# Reading a minibinder interface on FliT, residue by residue

The target is flagellar protein FliT from a Chlamydiia bacterium, and the binder is an 84-residue minibinder.

Target sequence: MEKLFYEIESTIDQLISNAQVLHRIAFDEGYADESDALRKMQESLLCRLIERDQQLEAFGLKDNLTEKFQIIEEKLSYFSHLNHQLVNKTFQHYSKS

Starting binder sequence: METLPELIERAEAGDSDSAQLRRLLEEAFKAEYNEDLREFRRRVRRIRRRGGNSYEARRAAFAAKLQVFRRIFADGWRVIKALR

Every structure and every effect on binding described here is computed, taken from a structure prediction model's scoring of the interface, and nothing has been measured.

## The middle of helix 3: positions 73 and 69

The first design carries the mutation Phe73 to Arg on the binder's helix 3. Computed binding goes down, so the starting binder remains the baseline. In that baseline, Phe73 packs against the target's Gln42, Leu46, Phe79 and Asn83, a mixed patch with a greasy core of Leu46 and Phe79. The model does not settle on a reliable position for Arg73, so no new contacts can be named. A likely reason for the drop is that a charged side chain is a poor substitute for an aromatic ring beside Leu46 and Phe79.

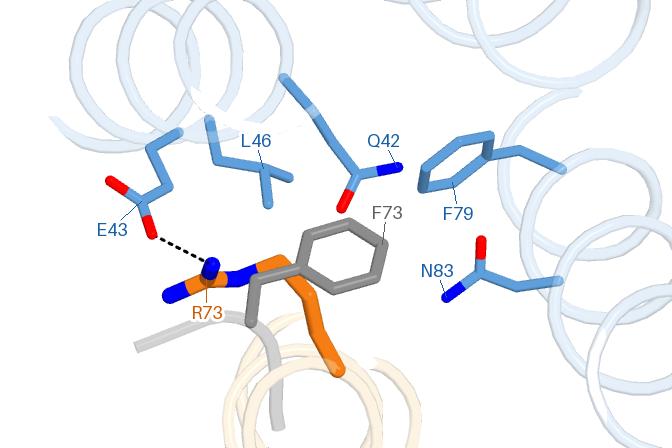
Close-up of Phe73 to Arg, with the old side chain in gray, the new one in orange and the target's Gln42, Glu43, Leu46, Phe79 and Asn83 in blue. In every panel, a dashed line is a polar contact in that particular model; the text follows the consensus of the predictions, so the two can differ.

The next design has Phe69 to Tyr, one helical turn earlier on helix 3. Predicted affinity is about the same, and the baseline stays as it was. Phe69 packs on the target's Leu46, Leu76, Phe79 and Ser80; Tyr69 keeps Leu76 and Ser80 but loses the other two. Elsewhere, the binder's Arg70 gains a salt bridge with the target's Glu43, while the binder's Tyr33 loses its hydrogen bond to the target's His84. Tyrosine is probably tolerated because it keeps the aromatic ring, adding only a hydroxyl group.

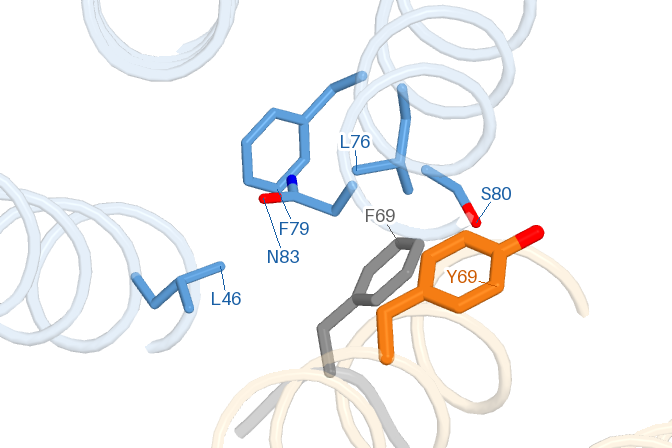
Close-up of Phe69 to Tyr, with the target's Leu46, Leu76, Phe79, Ser80 and Asn83.

## Position 59 on helix 3 and position 33 on helix 2

Arg59 to Phe, on helix 3, is predicted to be damaging, and the baseline does not change. Arg59 is one of the binder's busiest residues. It forms salt bridges with the target's Asp53 and Glu57, its side chain hydrogen-bonds to the backbone of Asp53, and it also packs on Leu56 and Phe69. Phe59 has no confidently modelled position. Whatever it touches, it carries no positive charge to pair with the two acidic residues, which plausibly accounts for the loss.

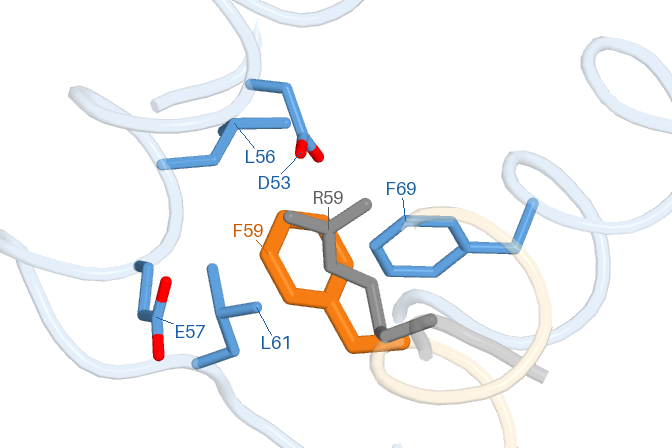
Close-up of Arg59 to Phe, with the target's Asp53, Leu56, Glu57, Leu61 and Phe69.

Tyr33 to Gly moves to helix 2. The modelled interaction gets weaker, and this mutation is not carried forward. In the baseline, Tyr33 packs on the target's His84 and Val87 and hydrogen-bonds to His84. Glycine has no side chain, and no lasting contact with the target remains at this position. The binder's Phe73 also loses its packing on Phe79 and Asn83. The missing aromatic packing is the likelier cause, since the Phe69 to Tyr design also loses the hydrogen bond to His84 and ranks level with the baseline.

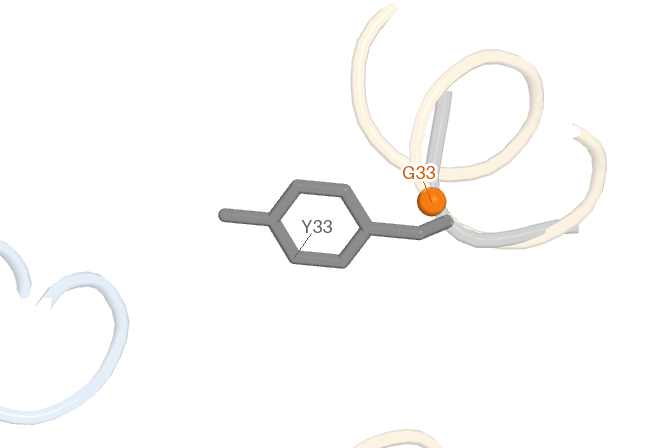
Close-up of Tyr33 to Gly, with the old binder laid onto the new pose and no target residue close enough to be drawn.

Arg59 to Trp puts a larger aromatic at position 59. Computed binding falls here too, leaving the baseline in place. This time the new side chain is clearly placed: Trp59 packs on the target's Phe5, Leu56, Leu61 and Phe69, so it touches more greasy surface than Arg59 does. What it lacks is any salt bridge with Asp53 or Glu57. The comparison suggests that extra hydrophobic packing does not make up for the lost charge pairing.

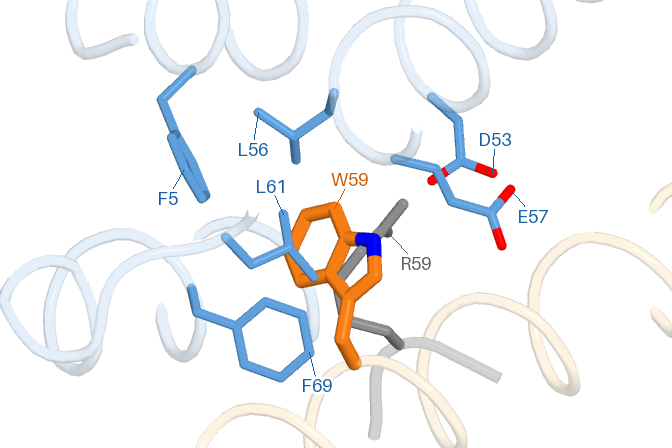
Close-up of Arg59 to Trp, with the target's Phe5, Asp53, Leu56, Glu57, Leu61 and Phe69.

Arg59 to Tyr offers an aromatic ring with a polar hydroxyl. It is predicted to be damaging as well, and the baseline is kept. The model gives no dependable placement for Tyr59, so its contacts cannot be read. The inference from Phe and Trp still fits: tyrosine is polar, but at ordinary pH it is uncharged and cannot replace arginine's salt bridges to Asp53 and Glu57.

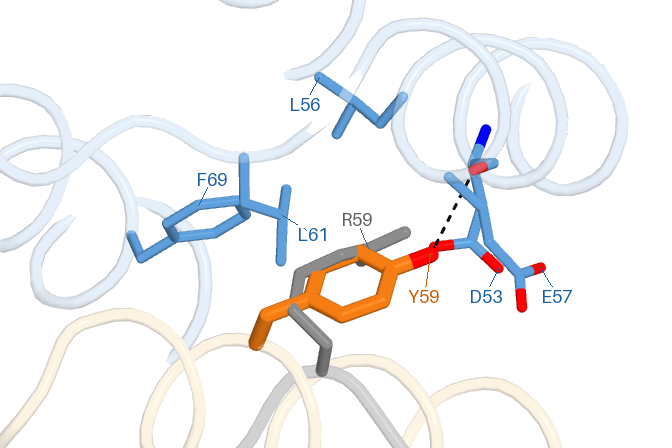
Close-up of Arg59 to Tyr, with the target's Asp53, Leu56, Glu57, Leu61 and Phe69.

## Position 30 on helix 2

Lys30 to Trp leaves predicted affinity essentially level, and the baseline is unchanged. Lys30 does little in the baseline beyond packing against the target's Phe91. Trp30 reaches a different set of target residues, His84, Val87 and Asn88. In the same model, the binder's Tyr33 loses its hydrogen bond to His84, and Ile80 no longer packs on Arg39. The new packing may simply be offset by these losses.

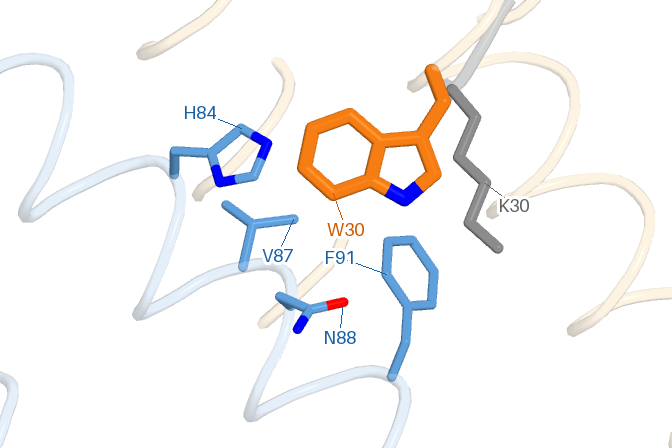
Close-up of Lys30 to Trp, with the old binder laid onto the new pose and the target's His84, Val87, Asn88 and Phe91.

Lys30 to Glu reverses the charge at the same position. Computed binding goes up, and this design becomes the new baseline. Glu30 gives up the packing on Phe91 and hydrogen-bonds to the target's His84 instead. Around it, the binder's Leu25 now packs on Phe91 and Phe62 reaches Ile8, while Tyr33 loses its own hydrogen bond to His84. An acidic side chain plausibly suits a histidine, which can hydrogen-bond and can also carry a positive charge.

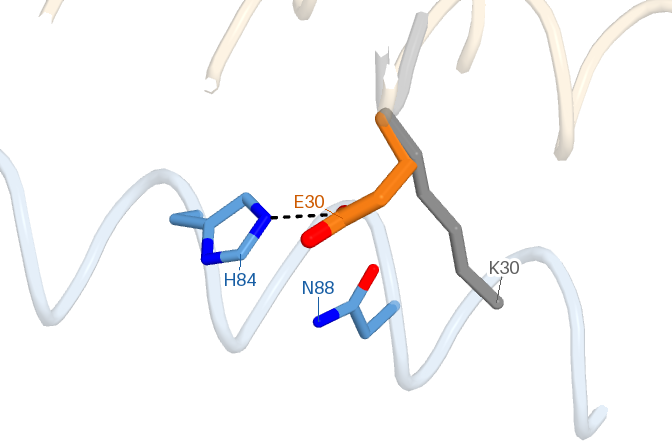
Close-up of Lys30 to Glu, with the old binder laid onto the new pose and the target's His84 and Asn88.

## The end of helix 3 and the outer face of helix 2

Leu83 to Phe sits near the end of helix 3. It is predicted to be damaging, so the Glu30 design remains the baseline. Leu83 packs on the target's Thr90, Phe91 and Tyr94, and Phe83 packs on exactly the same three. The local contacts therefore do not explain the result. The visible losses lie elsewhere: the binder's Phe62 no longer packs on Ile8 and Ile12, and Arg84 no longer packs on Tyr94. Whether the bulkier ring causes those shifts is not clear.

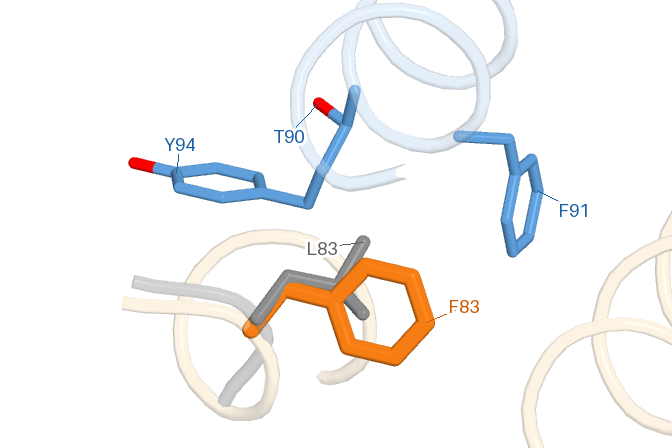
Close-up of Leu83 to Phe, with the target's Thr90, Phe91 and Tyr94.

Ile80 to Glu, one turn earlier on helix 3, weakens the modelled interaction, and the baseline stands. Ile80 packs on the target's Leu86, Val87 and Thr90. Glu80 keeps only Thr90 from that group, though it gains a salt bridge with the target's Arg39. A reasonable reading is that a charged side chain fits poorly beside Leu86 and Val87, and that the single salt bridge does not compensate.

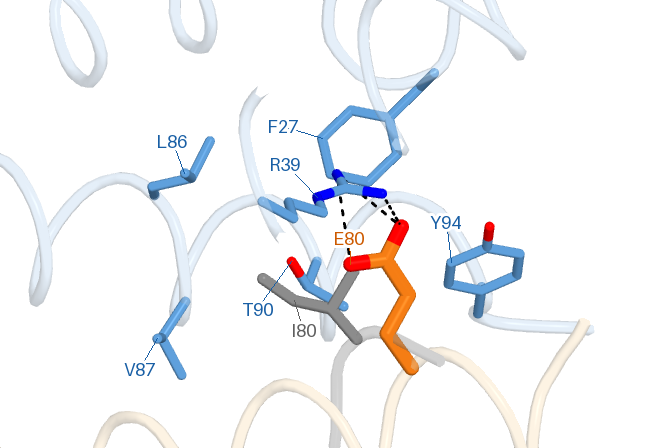
Close-up of Ile80 to Glu, with the target's Phe27, Arg39, Leu86, Val87, Thr90 and Tyr94.

Leu25 to Ile is a subtle change on helix 2, between two hydrophobic side chains of the same size. Even so, predicted affinity falls, and Leu25 stays in the baseline. Both residues pack on the target's Phe91, so the contact at this position gives no explanation. Some packing disappears on helix 3, where the binder's Arg58 loses Phe69 and Arg59 loses Leu56, but nothing in the model shows how the mutation would bring that about.

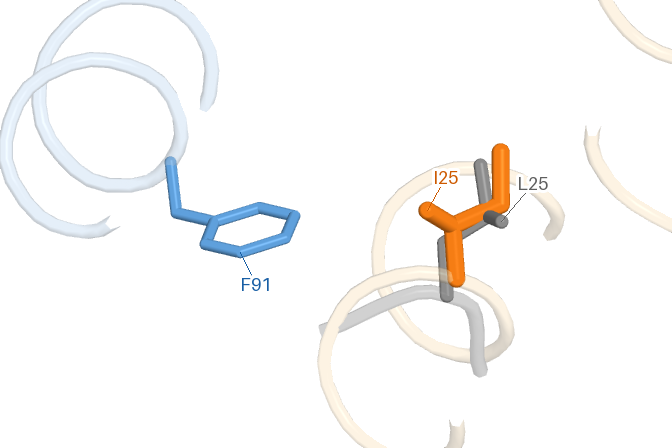
Close-up of Leu25 to Ile, with the target's Phe91.

Phe29 to Tyr, also on helix 2, is predicted to be tolerated: it ranks about level with the baseline, which does not move. Phe29 packs on the target's His84 and Val87. Tyr29 keeps both and adds Phe91. As at position 69, the aromatic ring is preserved, which is probably why the added hydroxyl makes little difference.

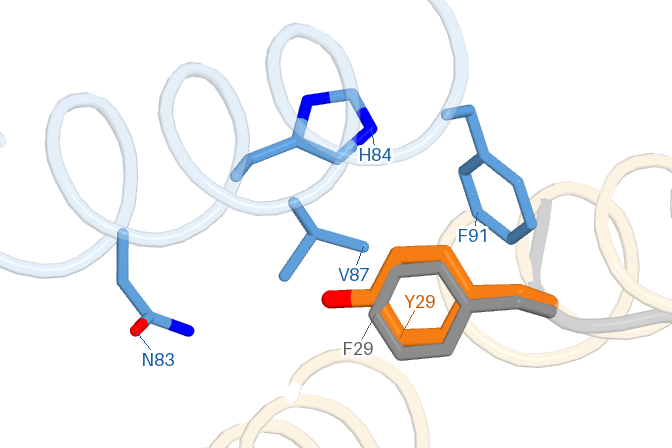
Close-up of Phe29 to Tyr, with the target's Asn83, His84, Val87 and Phe91.

## The hydrophobic stripe of helix 3, and helix 2 opposite His84

Phe62 to Leu trades an aromatic for a smaller hydrophobic residue on helix 3. Computed binding drops sharply, and the baseline keeps Phe62. That phenylalanine packs on six target residues: Ile8, Ile12, Asp53, Phe69, Ile72 and Leu76. Leu62 loses both Ile8 and Ile12 and makes only weak contact with the other four. Leucine is greasy enough for this pocket, so the likely problem is size: it is too small to fill the space the ring occupies.

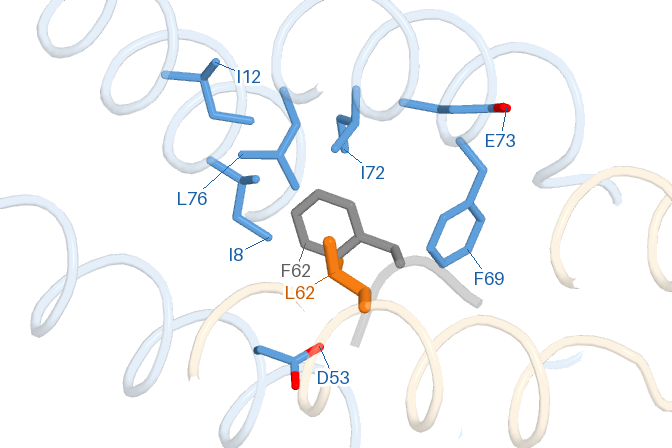
Close-up of Phe62 to Leu, with the target's Ile8, Ile12, Asp53, Phe69, Ile72, Glu73 and Leu76.

Leu66 to Ala, one turn further along, also lowers predicted affinity, and the baseline holds. Leu66 packs on the target's Leu49, Ile50 and Leu76. Ala66 has only faint contact with Leu49 and Leu76 and none with Ile50. The binder's Phe62 picks up packing on Leu49, but that does not rescue the design. Lost hydrophobic bulk is the simplest explanation.

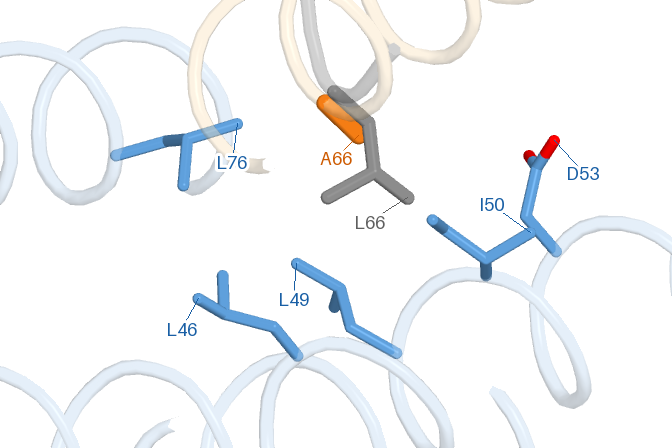
Close-up of Leu66 to Ala, with the target's Leu46, Leu49, Ile50, Asp53 and Leu76.

Glu30 to Ser alters the residue on helix 2 that hydrogen-bonds to the target's His84. The modelled interaction becomes much weaker, and Glu30 is retained. Ser30 has no stable contact with the target, and there are losses on helix 3 too, including the binder's Phe62 packing on Ile8. Serine is polar but short and uncharged, so it probably cannot replace glutamate's interaction with His84.

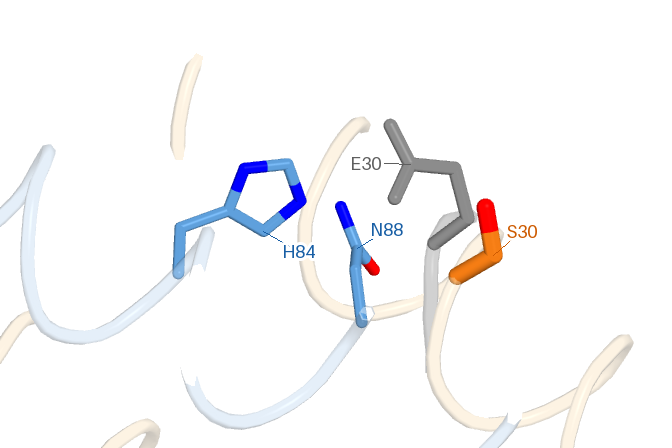
Close-up of Glu30 to Ser, with the target's His84 and Asn88.

## Helix 3 from the loop-facing start to the far end

Arg58 to Asn, near the start of helix 3, is predicted to be strongly advantageous. Computed binding rises by a large margin, and the design with Glu30 and Asn58 is the new baseline. Before the mutation, Arg58 only packs on the target's Thr66 and Phe69. Asn58 still packs on Phe69, while its side chain hydrogen-bonds to Thr66 and to the backbone of Asn64. The binder's Tyr55 also gains a hydrogen bond to the backbone of Leu56. A compact polar side chain seems to suit this edge, where the target offers polar groups rather than an acidic partner in contact with Arg58.

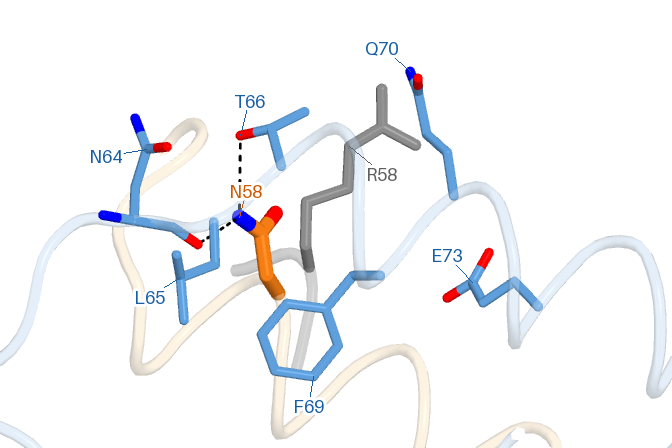
Close-up of Arg58 to Asn, with the target's Asn64, Leu65, Thr66, Phe69, Gln70 and Glu73.

Tyr55 to Phe, at the start of the same helix, leaves computed binding nearly unchanged, and the baseline keeps its tyrosine. Tyr55 packs on the target's Met1, Phe59, Gly60, Asn64, Leu65 and Phe69, and its side chain hydrogen-bonds to the backbone of Leu56. Phe55 loses that hydrogen bond along with Met1 and Gly60, but it keeps the other four and adds Leu61. The retained aromatic packing probably does most of the work here.

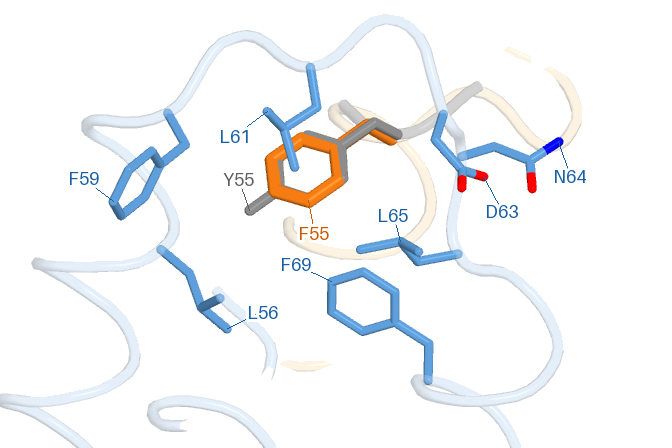
Close-up of Tyr55 to Phe, with the target's Leu56, Phe59, Leu61, Asp63, Asn64, Leu65 and Phe69.

Lys81 to Asp, toward the far end of helix 3, is predicted to be neutral, and the baseline is not replaced. Lys81 makes no steady contact with the target. Asp81 forms a salt bridge with the target's Arg39, but the binder's Arg84 loses its salt bridge with the target's Asp36. One charge pair gained against another lost would be consistent with the level result.

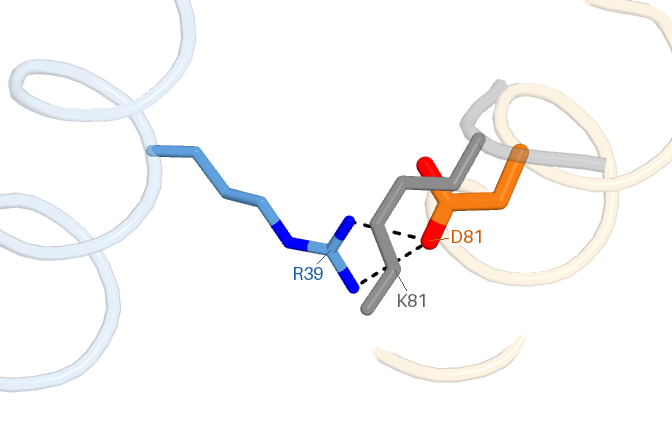
Close-up of Lys81 to Asp, with the target's Arg39.

Phe73 to Arg now appears in the baseline that has Glu30 and Asn58. Predicted affinity stays about the same, and Phe73 is kept. In this baseline, Phe73 packs on the target's Arg39, Gln42, Glu43, Leu46, Phe79 and Asn83. Arg73 loses Phe79 and Asn83 but still packs on Leu46. It also forms a salt bridge with Glu43 and hydrogen bonds to Gln42 and to the backbone of Arg39, although it sits close to Arg39's like charge. These polar contacts may offset the lost packing. The same mutation lowers computed binding in the starting binder, and the contacts do not show why the two backgrounds differ.

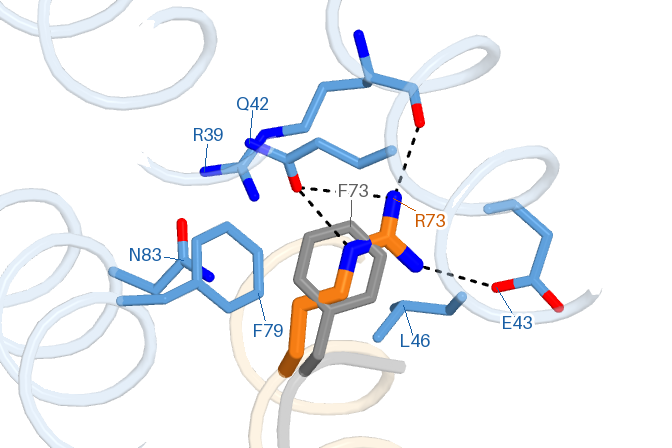
Close-up of Phe73 to Arg, with the target's Arg39, Gln42, Glu43, Leu46, Phe79 and Asn83.

## The whole interface

The best design overall is the starting binder with two mutations, Lys30 to Glu and Arg58 to Asn. Its computed binding is far better than the start's, and its interface is modelled with confidence.

Final binder sequence: METLPELIERAEAGDSDSAQLRRLLEEAFEAEYNEDLREFRRRVRRIRRRGGNSYEANRAAFAAKLQVFRRIFADGWRVIKALR

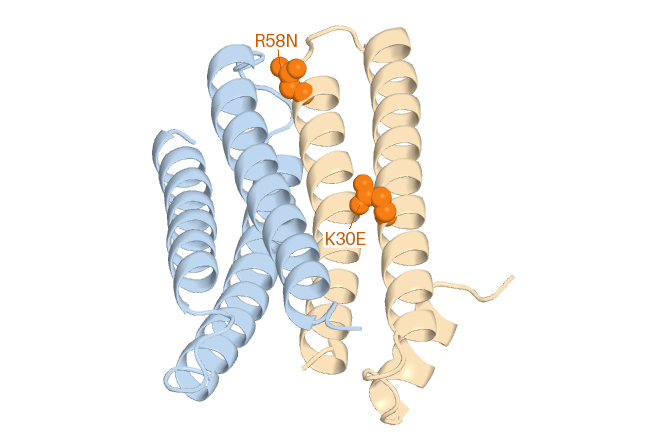
The whole final complex, with the target in pale blue, the binder in pale orange and the side chains that differ from the start shown as orange spheres.

## What this target wants from a binder

The predictions favor a helix 3 that lays a hydrophobic stripe along the target and places a few well-matched polar groups around it. Position 62 carries much of the load and calls for a full aromatic ring, since leucine costs a great deal. Position 66 needs more bulk than alanine, and position 80 favors a hydrophobic side chain over glutamate. Positions 29, 55 and 69 accept either phenylalanine or tyrosine, so the ring appears to matter more there than the hydroxyl. At position 33, tyrosine is preferred to glycine, the only alternative tried.

The polar positions are more particular. Position 59 favors arginine, facing the target's Asp53 and Glu57; phenylalanine, tryptophan and tyrosine all weaken the modelled interaction. Position 30, facing His84, does best with glutamate. Lysine and tryptophan rank below it and level with each other, and serine is much worse than glutamate. At position 58, asparagine is strongly preferred to arginine, beside Asn64 and Thr66.

Some lessons stay open. Leucine is preferred at positions 25 and 83, but the local contacts do not say why. Position 73 accepts arginine in the final background but not in the starting one, so phenylalanine is the safer choice. Position 81 seems indifferent to a swap from lysine to aspartate.

The predictions advise against shrinking side chains that fill the hydrophobic stripe, placing a charge beside Leu86 and Val87, or giving up arginine's pairing with Asp53 and Glu57 for more greasy contact. A new salt bridge is no guarantee of a gain either: those formed with Arg39 from positions 80 and 81 bring no predicted improvement.